Q: What chemical problem does this site on an SMI1/KNR4 family protein from Pseudomonadota pose for a binder?

A: It mixes acidic side chains with aromatic and aliphatic ones, spread over helices, strands and loops. A binder has to cover the greasy parts while finding partners for any charges it takes out of water. The binder here is a nanobody, numbered sequentially along its chain. All structures and changes in binding come from computation, and none is measured.

Q: The target sequence is: MEGGRDGQFWCKGARNAAQTPRFHHRKPGMTKPYLYDASILPKDFTLPKSYVELALSQNQPDLSPWELLFLDVPRSSSYYGAMLQRYPDKPLVPFAIANDESGLFNDGYVVLACFDGNDKSGNPTIYYHDYGSDQHVHWSDRYCIPNFDEWLRVEGEESARYKASRAEDDSI

The starting nanobody is: QVQLVESGGGLVQAEGSLRLSCLVSGDTSNPFFQGWYRQAPGKQREFVARINRFGMLVYADSVRGRFTISKDNSKKTLYLQMGSLQPEDTAVYYCRLYDLGDYWGQGTQVTVSS

In silico complex, binder last:
Amino acid sequence: MEGGRDGQFWCKGARNAAQTPRFHHRKPGMTKPYLYDASILPKDFTLPKSYVELALSQNQPDLSPWELLFLDVPRSSSYYGAMLQRYPDKPLVPFAIANDESGLFNDGYVVLACFDGNDKSGNPTIYYHDYGSDQHVHWSDRYCIPNFDEWLRVEGEESARYKASRAEDDSI
Amino acid sequence: QVQLVESGGGLVQAEGSLRLSCLVSGDTSNPFFQGWYRQAPGKQREFVARINRFGMLVYADSVRGRFTISKDNSKKTLYLQMGSLQPEDTAVYYCRLYDLGDYWGQGTQVTVSS
Repeated sequence: MEGGRDGQFWCKGARNAAQTPRFHHRKPGMTKPYLYDASILPKDFTLPKSYVELALSQNQPDLSPWELLFLDVPRSSSYYGAMLQRYPDKPLVPFAIANDESGLFNDGYVVLACFDGNDKSGNPTIYYHDYGSDQHVHWSDRYCIPNFDEWLRVEGEESARYKASRAEDDSI
Repeated sequence: QVQLVESGGGLVQAEGSLRLSCLVSGDTSNPFFQGWYRQAPGKQREFVARINRFGMLVYADSVRGRFTISKDNSKKTLYLQMGSLQPEDTAVYYCRLYDLGDYWGQGTQVTVSS
């Protein structure tokens, strides 16, 4: 019996009980976000407006363990190059990374959240890349989030659960 | 609050197959990850396979290509399909789930005879 999939193509949504991530001010010394050079982005691909607005905002969400990549030029460029090599027919454009050394969020493996570079709508679907996984599953069967606003809502909730779990572990 | 019950273990000849099941009960709507571990007599518990909330799979090198982890959310069940079994796979197999807590099942014995 083949398993591990829902058997349907759809983007998985979050529960109704969404929570807004906590915000904190951008640290001094980080004046210009990296939003990729248009010449290296997939043809006709447009970053979501809400992502660009967030990158330019003074208030940044605390999405631990996720880190938004627009503040980190070397990592943005490196991970984008890696995704182009890994998925040449479906360029993924990374925008967040979770590297949780505690192991609670993703069993110690790095995971990227990426925009689908083939989605030209200006509000692209989001896929994940897990560095521990060697998946050969067709894209229609992969877990995805419909757009960046939903990603913020869903992963904000997951971040809150992660932080709650960390607080319990630290209180021993 | 969350309970994990493994089943499907037993005695099987080398090169045979088994399918383990782990029924999850309780409030676990979106676990961070779920997986299988095993412990042979006199050895430390070792990782076998896991699936995370994104549906992405990781296997230990010793089982890659022979074992398949999967889940059925409608049945709240995690599976381990084990093929090409060898005597070295003999162990108690444990289901694990992490979701606002680290939960383990009681284990199910798998014995592979030569």

Each variant is built on the best design so far, the incumbent, and compared with it. Is binding better after Tyr98Gln, or not?

A: Better, by prediction, and the variant becomes the incumbent. In the binder's CDR3 loop, glutamine lies against the target's Leu104 just as tyrosine does, so that contact needs no ring. The binder's Phe33 also gains contact with the target's Asn106. The slimmer side chain may let neighbouring residues settle closer.

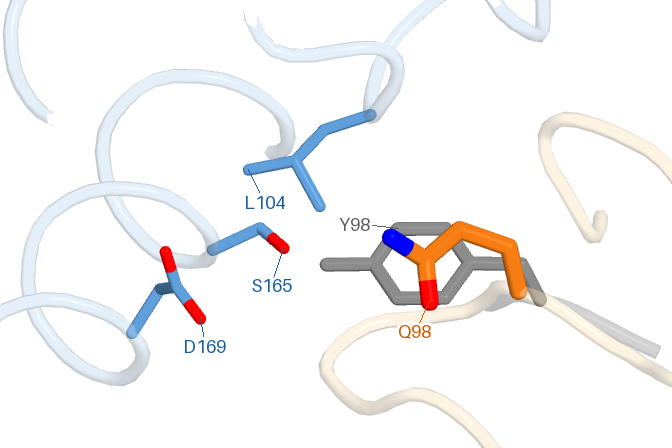
Tyr98Gln near the target's Leu104, Ser165 and Asp169, with the old side chain gray, the new one orange and target residues blue. In every panel, a dashed line is a polar contact in that particular model; the discussion ignores those that don't recur across predictions.

Q: Is the Leu100Phe variant an improvement over the incumbent?

A: No, it is predicted to be a large step backward. Leucine at this CDR3 position rests on the target's helical residues Arg161, Ala164 and Ser165, whereas phenylalanine keeps only Arg161. The binder's Met56 also loses the target's Tyr128. A rigid, flat ring probably fits this helix surface less well than a branched aliphatic chain.

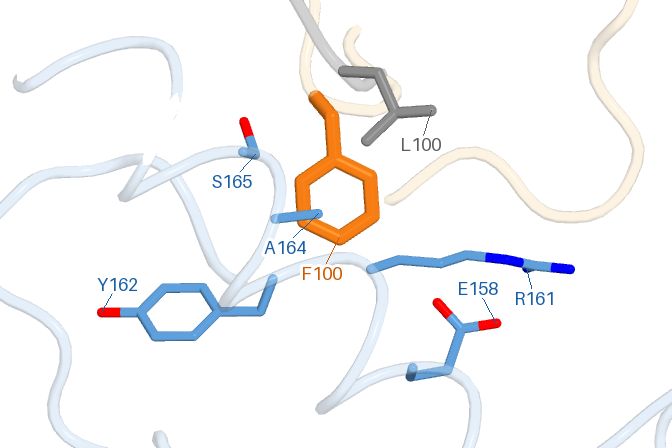
Leu100Phe beside the target's Arg161, Ala164 and Ser165.

Q: How does Arg50Tyr alter the way the binder recognises the target?

A: Predicted recognition worsens sharply. The binder's Arg50, in CDR2, forms a salt bridge with the target's Asp130, and tyrosine has no positive charge to offer. The variant has no reliable modelled placement, so its contacts are unknown, but the missing charge pair is a plausible cause.

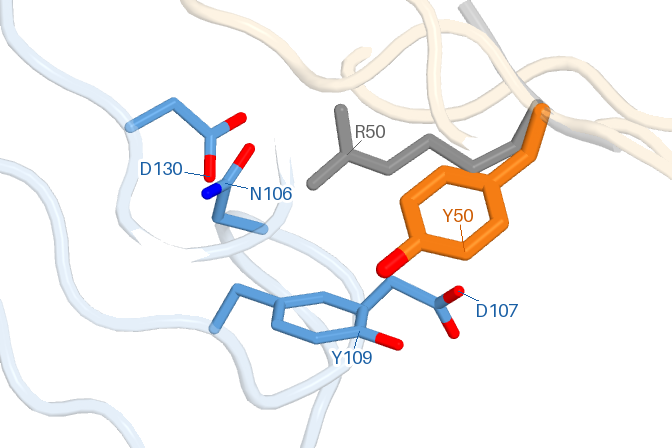
Arg50Tyr, laid onto the earlier design's pose, near the target's Asp107 and Asp130.

Q: Will Met56Phe let the binder engage the target more strongly?

A: Yes, more strongly in the prediction, so the substitution is carried forward. Methionine in CDR2 lies across the target's strand residues Tyr128, His129 and Asp130. Phenylalanine keeps these and reaches the target's Ser133 too. Its broad, less flexible ring probably covers the patch more fully.

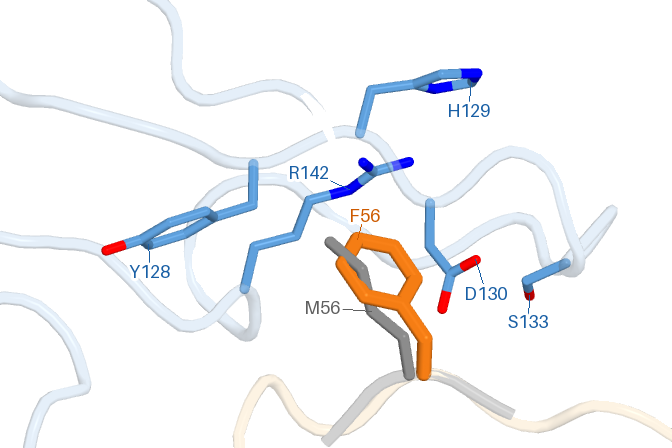
Met56Phe with the target's Tyr128, His129, Asp130 and Ser133.

Q: Is combining Asn30Leu with Gly101Asn favourable for binding?

A: No, it is predicted to be very unfavourable. The backbone of the binder's Asn30, in CDR1, hydrogen-bonds to the target's Arg161, while leucine only grazes that residue and Glu158. In CDR3, glycine brushes the target's Ser165 and asparagine finds no lasting partner. The binder shifts, pulling its Phe32 off the target's Arg161 and Tyr162 and breaking its Arg50 salt bridge. Either substitution could be responsible.

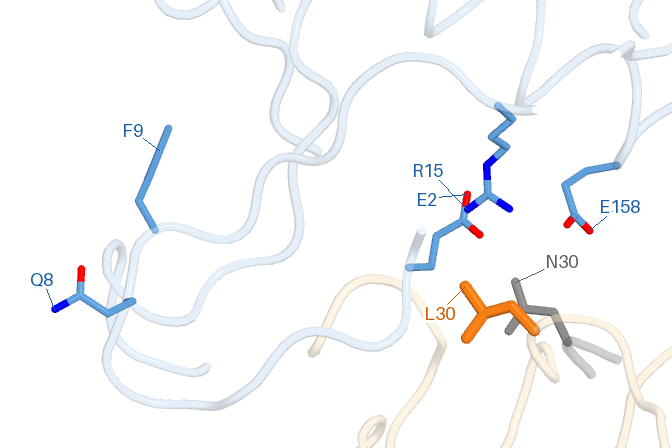
Asn30Leu near the target's Phe9, Arg15 and Glu158.

Q: If the incumbent acquires Val58Lys, which way does binding move?

A: Downward, according to the prediction. Valine in CDR2 sits against the target's Tyr109 and Gly132. Lysine keeps Tyr109 and adds a hydrogen bond to it, but leaves Gly132, and the binder's Phe56 loses the target's His129. The contacts do not fully explain the decline, though the new charge forms no salt bridge to offset any loss of surrounding water.

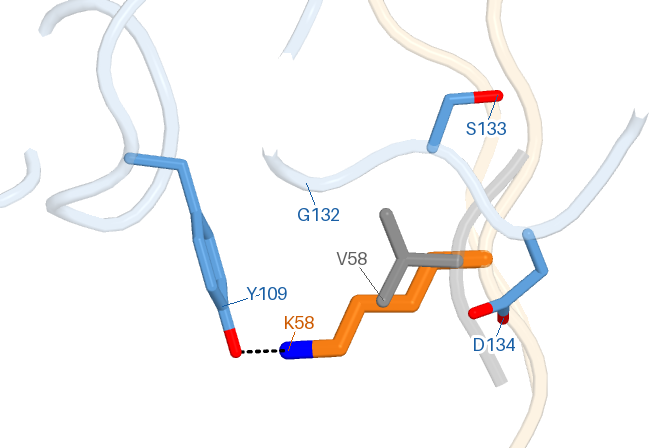
Val58Lys beside the target's Tyr109 and Gly132.

Q: Is binding better after Arg53Asn, or not?

A: Not better; it is predicted to be far worse. The binder's Arg53, in CDR2, lies along the target's Glu158 and forms salt bridges with both it and Glu155. Short, neutral asparagine is unlikely to span those helical glutamates, and the variant finds no dependable position on the target.

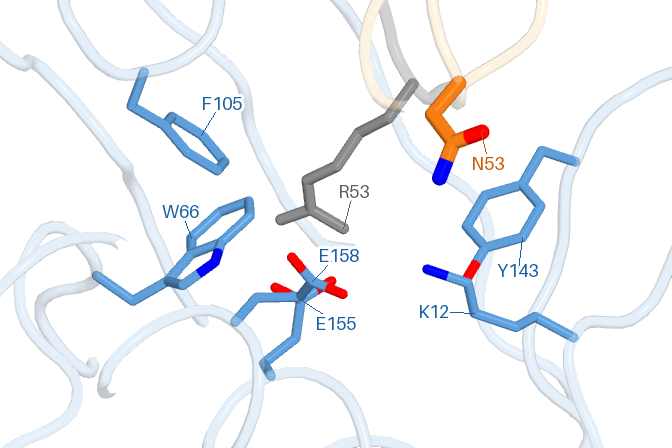
Arg53Asn near the target's Phe105, Glu155 and Glu158.

Q: Does the Phe32Leu variant improve on the incumbent?

A: No, the prediction is a major setback. The binder's Phe32, in CDR1, nestles against the target's Phe105, Arg161 and Tyr162, while leucine makes only glancing contact with Leu104 and Phe105. The binder moves, losing its Asn30 hydrogen bond and Arg50 salt bridge. Greasiness alone seems insufficient here; the ring's size and flat face probably help seat the whole binder.

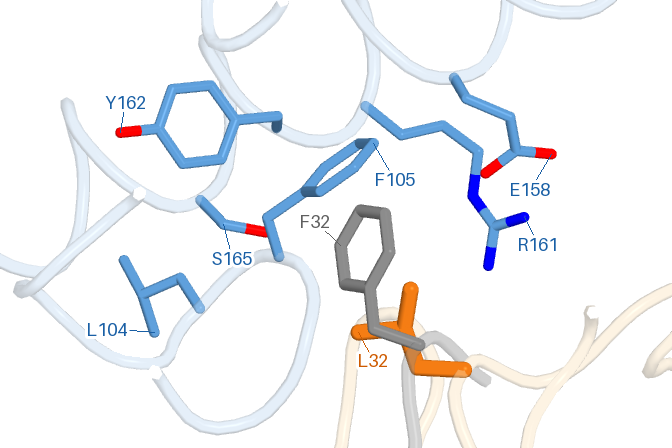
Phe32Leu among the target's Leu104, Phe105, Arg161 and Tyr162.

Q: What does Arg53Tyr do to recognition of the target?

A: Recognition is predicted to become much poorer, with no trustworthy arrangement of the complex. Tyrosine is large and can donate a hydrogen bond, but cannot replace arginine's salt bridges to the target's Glu155 and Glu158. Bulk is apparently no substitute for them.

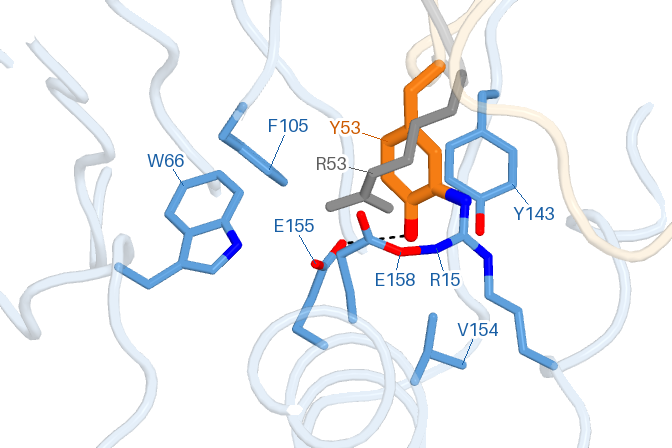
Arg53Tyr near the target's Trp66, Phe105, Glu155 and Glu158.

Q: Will Arg53Leu together with Phe56Leu make the binder engage more strongly?

A: No, far less strongly in the prediction, and its placement is uncertain. The first substitution removes the charge facing the target's two glutamates, and the second removes the ring covering its Tyr128 to Asp130 stretch. The other Arg53 variants suggest that the first could suffice, so little can be concluded about leucine at 56.

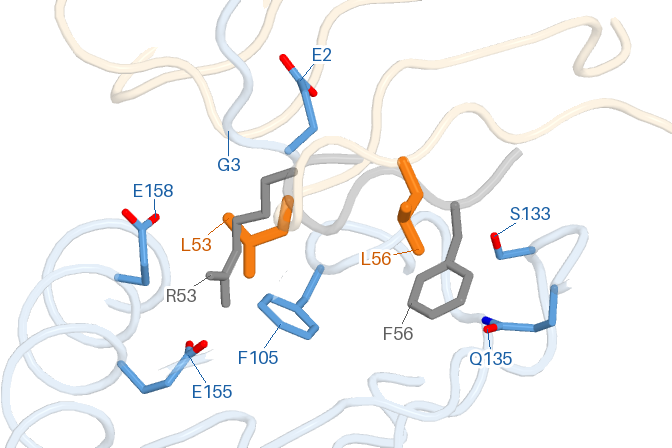
Arg53Leu and Phe56Leu with the target's Ser133, Gln135, Glu155 and Glu158.

Q: Is Arg50Pro a favourable change for binding?

A: No, strongly unfavourable by prediction, and no credible binding arrangement emerges. Like tyrosine, proline cannot form the salt bridge to the target's Asp130, which points to a shared cause. It also lacks a backbone amide hydrogen and may distort the start of CDR2.

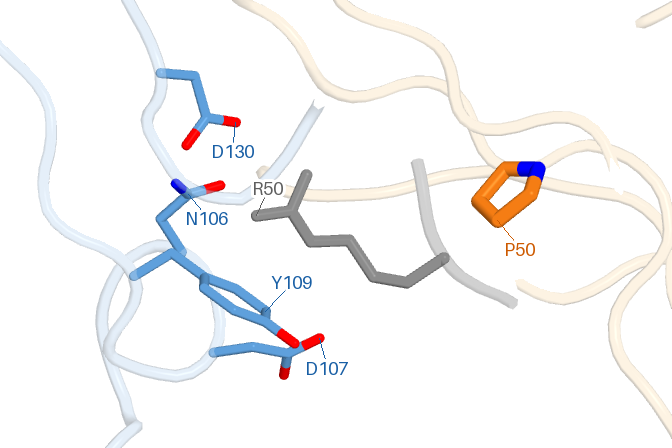
Arg50Pro near the target's Asn106, Asp107, Tyr109 and Asp130.

Q: Suppose the incumbent takes on Tyr59Phe. Where does binding go?

A: Probably nowhere; predicted binding stays about flat, and the incumbent stands. Neither residue at this CDR2 position keeps in regular contact with the target, so the lost hydroxyl seems to have no job at the interface.

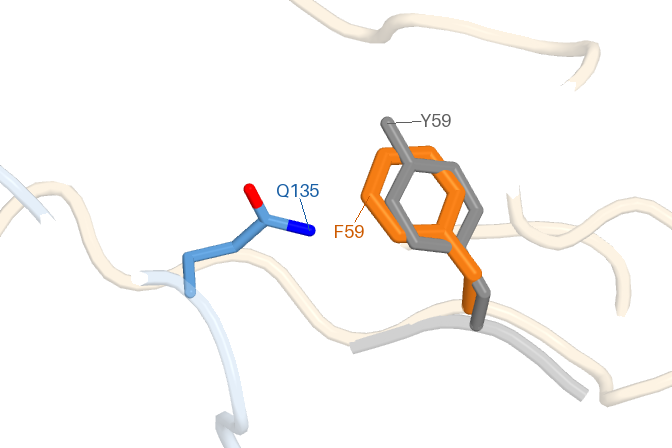
Tyr59Phe near the target's Gln135.

Q: Is binding better after Arg53Lys?

A: No, it is predicted to be much worse. Lysine keeps the charge, yet only skims the target's Tyr143, Glu155 and Glu158, with neither salt bridge retained. The binder shifts and gains contacts elsewhere, but its Asn30 and Phe32 both leave the target's Arg161. Arginine's longer reach and broad guanidinium group probably serve both glutamates in a way that a single amine cannot.

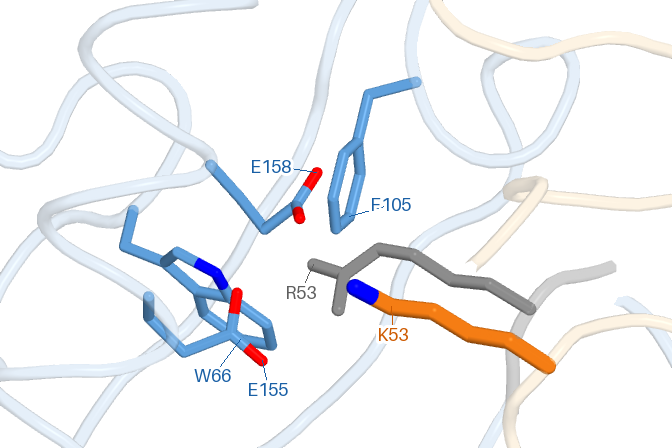
Arg53Lys with the target's Trp66, Phe105, Glu155 and Glu158.

Q: Is the variant with Leu57Met and Asp99Glu an improvement over the incumbent?

A: No, it is a predicted step backward. In CDR2, methionine keeps leucine's backbone hydrogen bond to the target's Ser133 and its contact with Gln135. In CDR3, glutamate keeps aspartate's salt bridge to the target's Arg161 and backbone bond to Ser165, and adds packing against Arg161. These contacts do not account for the loss, and neither substitution can be singled out.

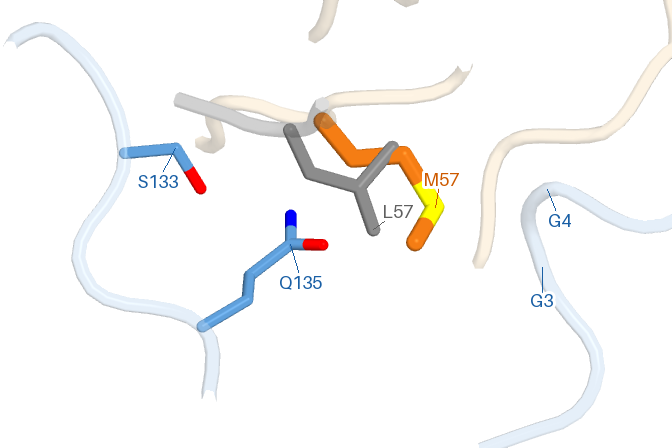
Leu57Met beside the target's Ser133 and Gln135.

Q: How does Phe33Lys alter recognition?

A: It worsens greatly in the prediction. The binder's Phe33, in CDR1, lies on the target's loop residues Asn106 and Asp107. Lysine forms a salt bridge with Asp107, hydrogen-bonds to the target's Gly103 backbone and touches Leu104, but leaves Asn106. Meanwhile the binder's Val58 loses the target's Tyr109 and Gly132, and its Phe56 loses His129. The new polar bonds apparently fail to repay the lost packing.

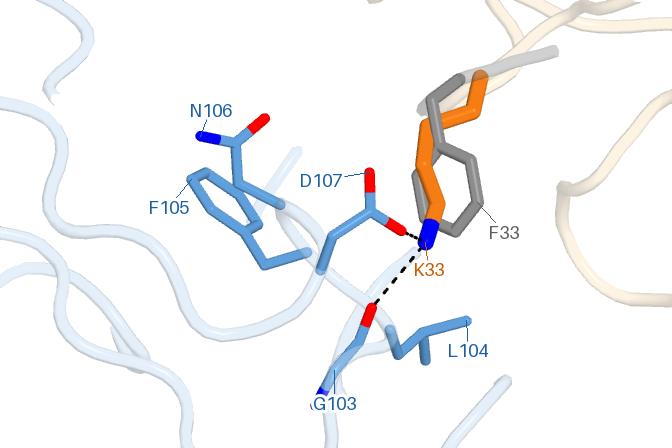
Phe33Lys along the target's loop from Gly103 to Asp107.

Q: Will Gly55Thr with Val58Ala let the binder engage more strongly?

A: No, about as strongly by prediction, so neither is kept. In CDR2, threonine reaches the target's Phe9 where glycine has no steady partner, while alanine gives up the target's Tyr109 and scarcely meets Gly132. The binder's Arg50 loses its Asp130 salt bridge but packs against the target's Asp107 and Tyr109. Gains and losses may cancel, and that bridge is evidently not all that arginine can offer.

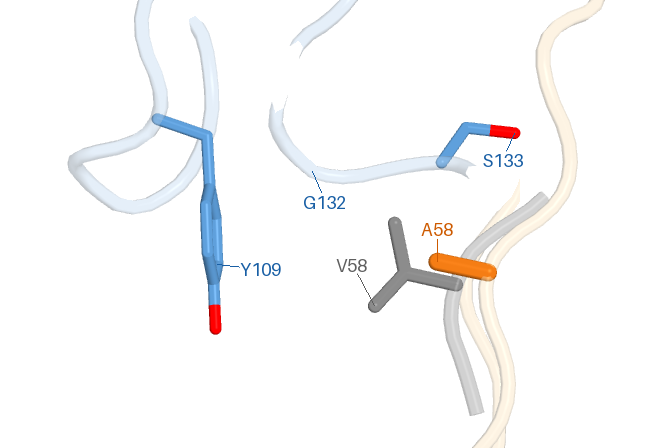
Val58Ala near the target's Tyr109, Gly132 and Ser133.

Q: Is pairing Val58Arg with Leu100Ile favourable for binding?

A: Yes, it is predicted to be favourable, and this variant becomes the incumbent. Arginine keeps valine's contacts with the target's Tyr109 and Gly132 and adds a salt bridge to Asp107, which lysine does not make. Isoleucine trades leucine's contact with the target's Arg161 for Ala164 and Ser165, with a backbone hydrogen bond to the latter. The binder's Phe56 loses the target's His129. Both substitutions offer plausible gains, but neither is tested alone.

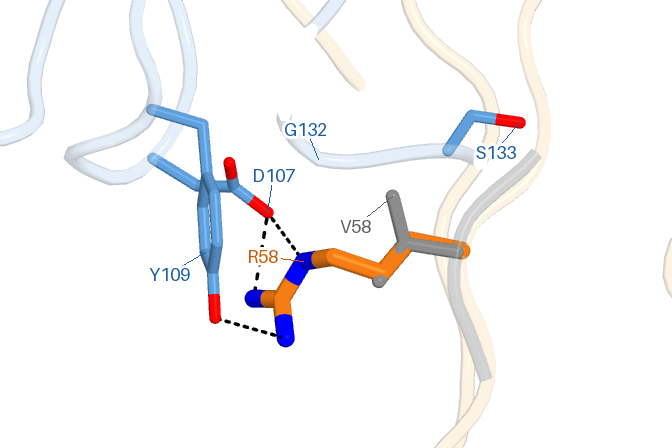
Val58Arg with the target's Asp107, Tyr109, Gly132 and Ser133.

Q: Which design is best overall?

A: The one carrying Met56Phe, Val58Arg, Tyr98Gln and Leu100Ile. It is predicted to bind far better than the start, with a confidently modelled interface. Its sequence is: QVQLVESGGGLVQAEGSLRLSCLVSGDTSNPFFQGWYRQAPGKQREFVARINRFGFLRYADSVRGRFTISKDNSKKTLYLQMGSLQPEDTAVYYCRLQDIGDYWGQGTQVTVSS

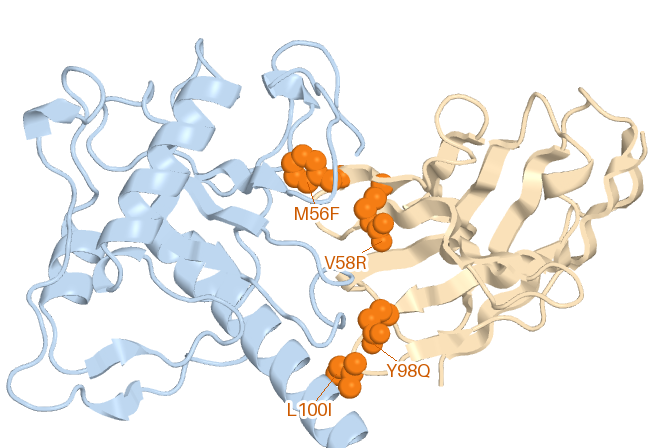
The final complex, with the target pale blue, the binder pale orange and side chains that differ from the start as orange spheres.

Q: What does this target want from a binder?

A: The predictions favour arginines facing its acids: binder position 53 against the target's Glu155 and Glu158, and position 50 against Asp107 and Asp130. Arginine at 58 also reaches Asp107, though its support comes from a paired change.

They favour phenylalanine at binder position 32 against the target's Phe105, Arg161 and Tyr162, at 33 on Asn106 and Asp107, and at 56 over Tyr128 and Asp130. In CDR3, the preferred combination is glutamine at 98, aspartate at 99 paired with the target's Arg161, and a branched aliphatic residue at 100. The binder's Asn52 and Phe54 also contact the target, but are never varied.

The predictions argue against replacing Arg50 or Arg53, removing the rings at 32 or 33, adding one at 100, or putting lysine at 58. Charge alone appears insufficient here: the favoured side chains also have the reach and shape to preserve the surrounding packing.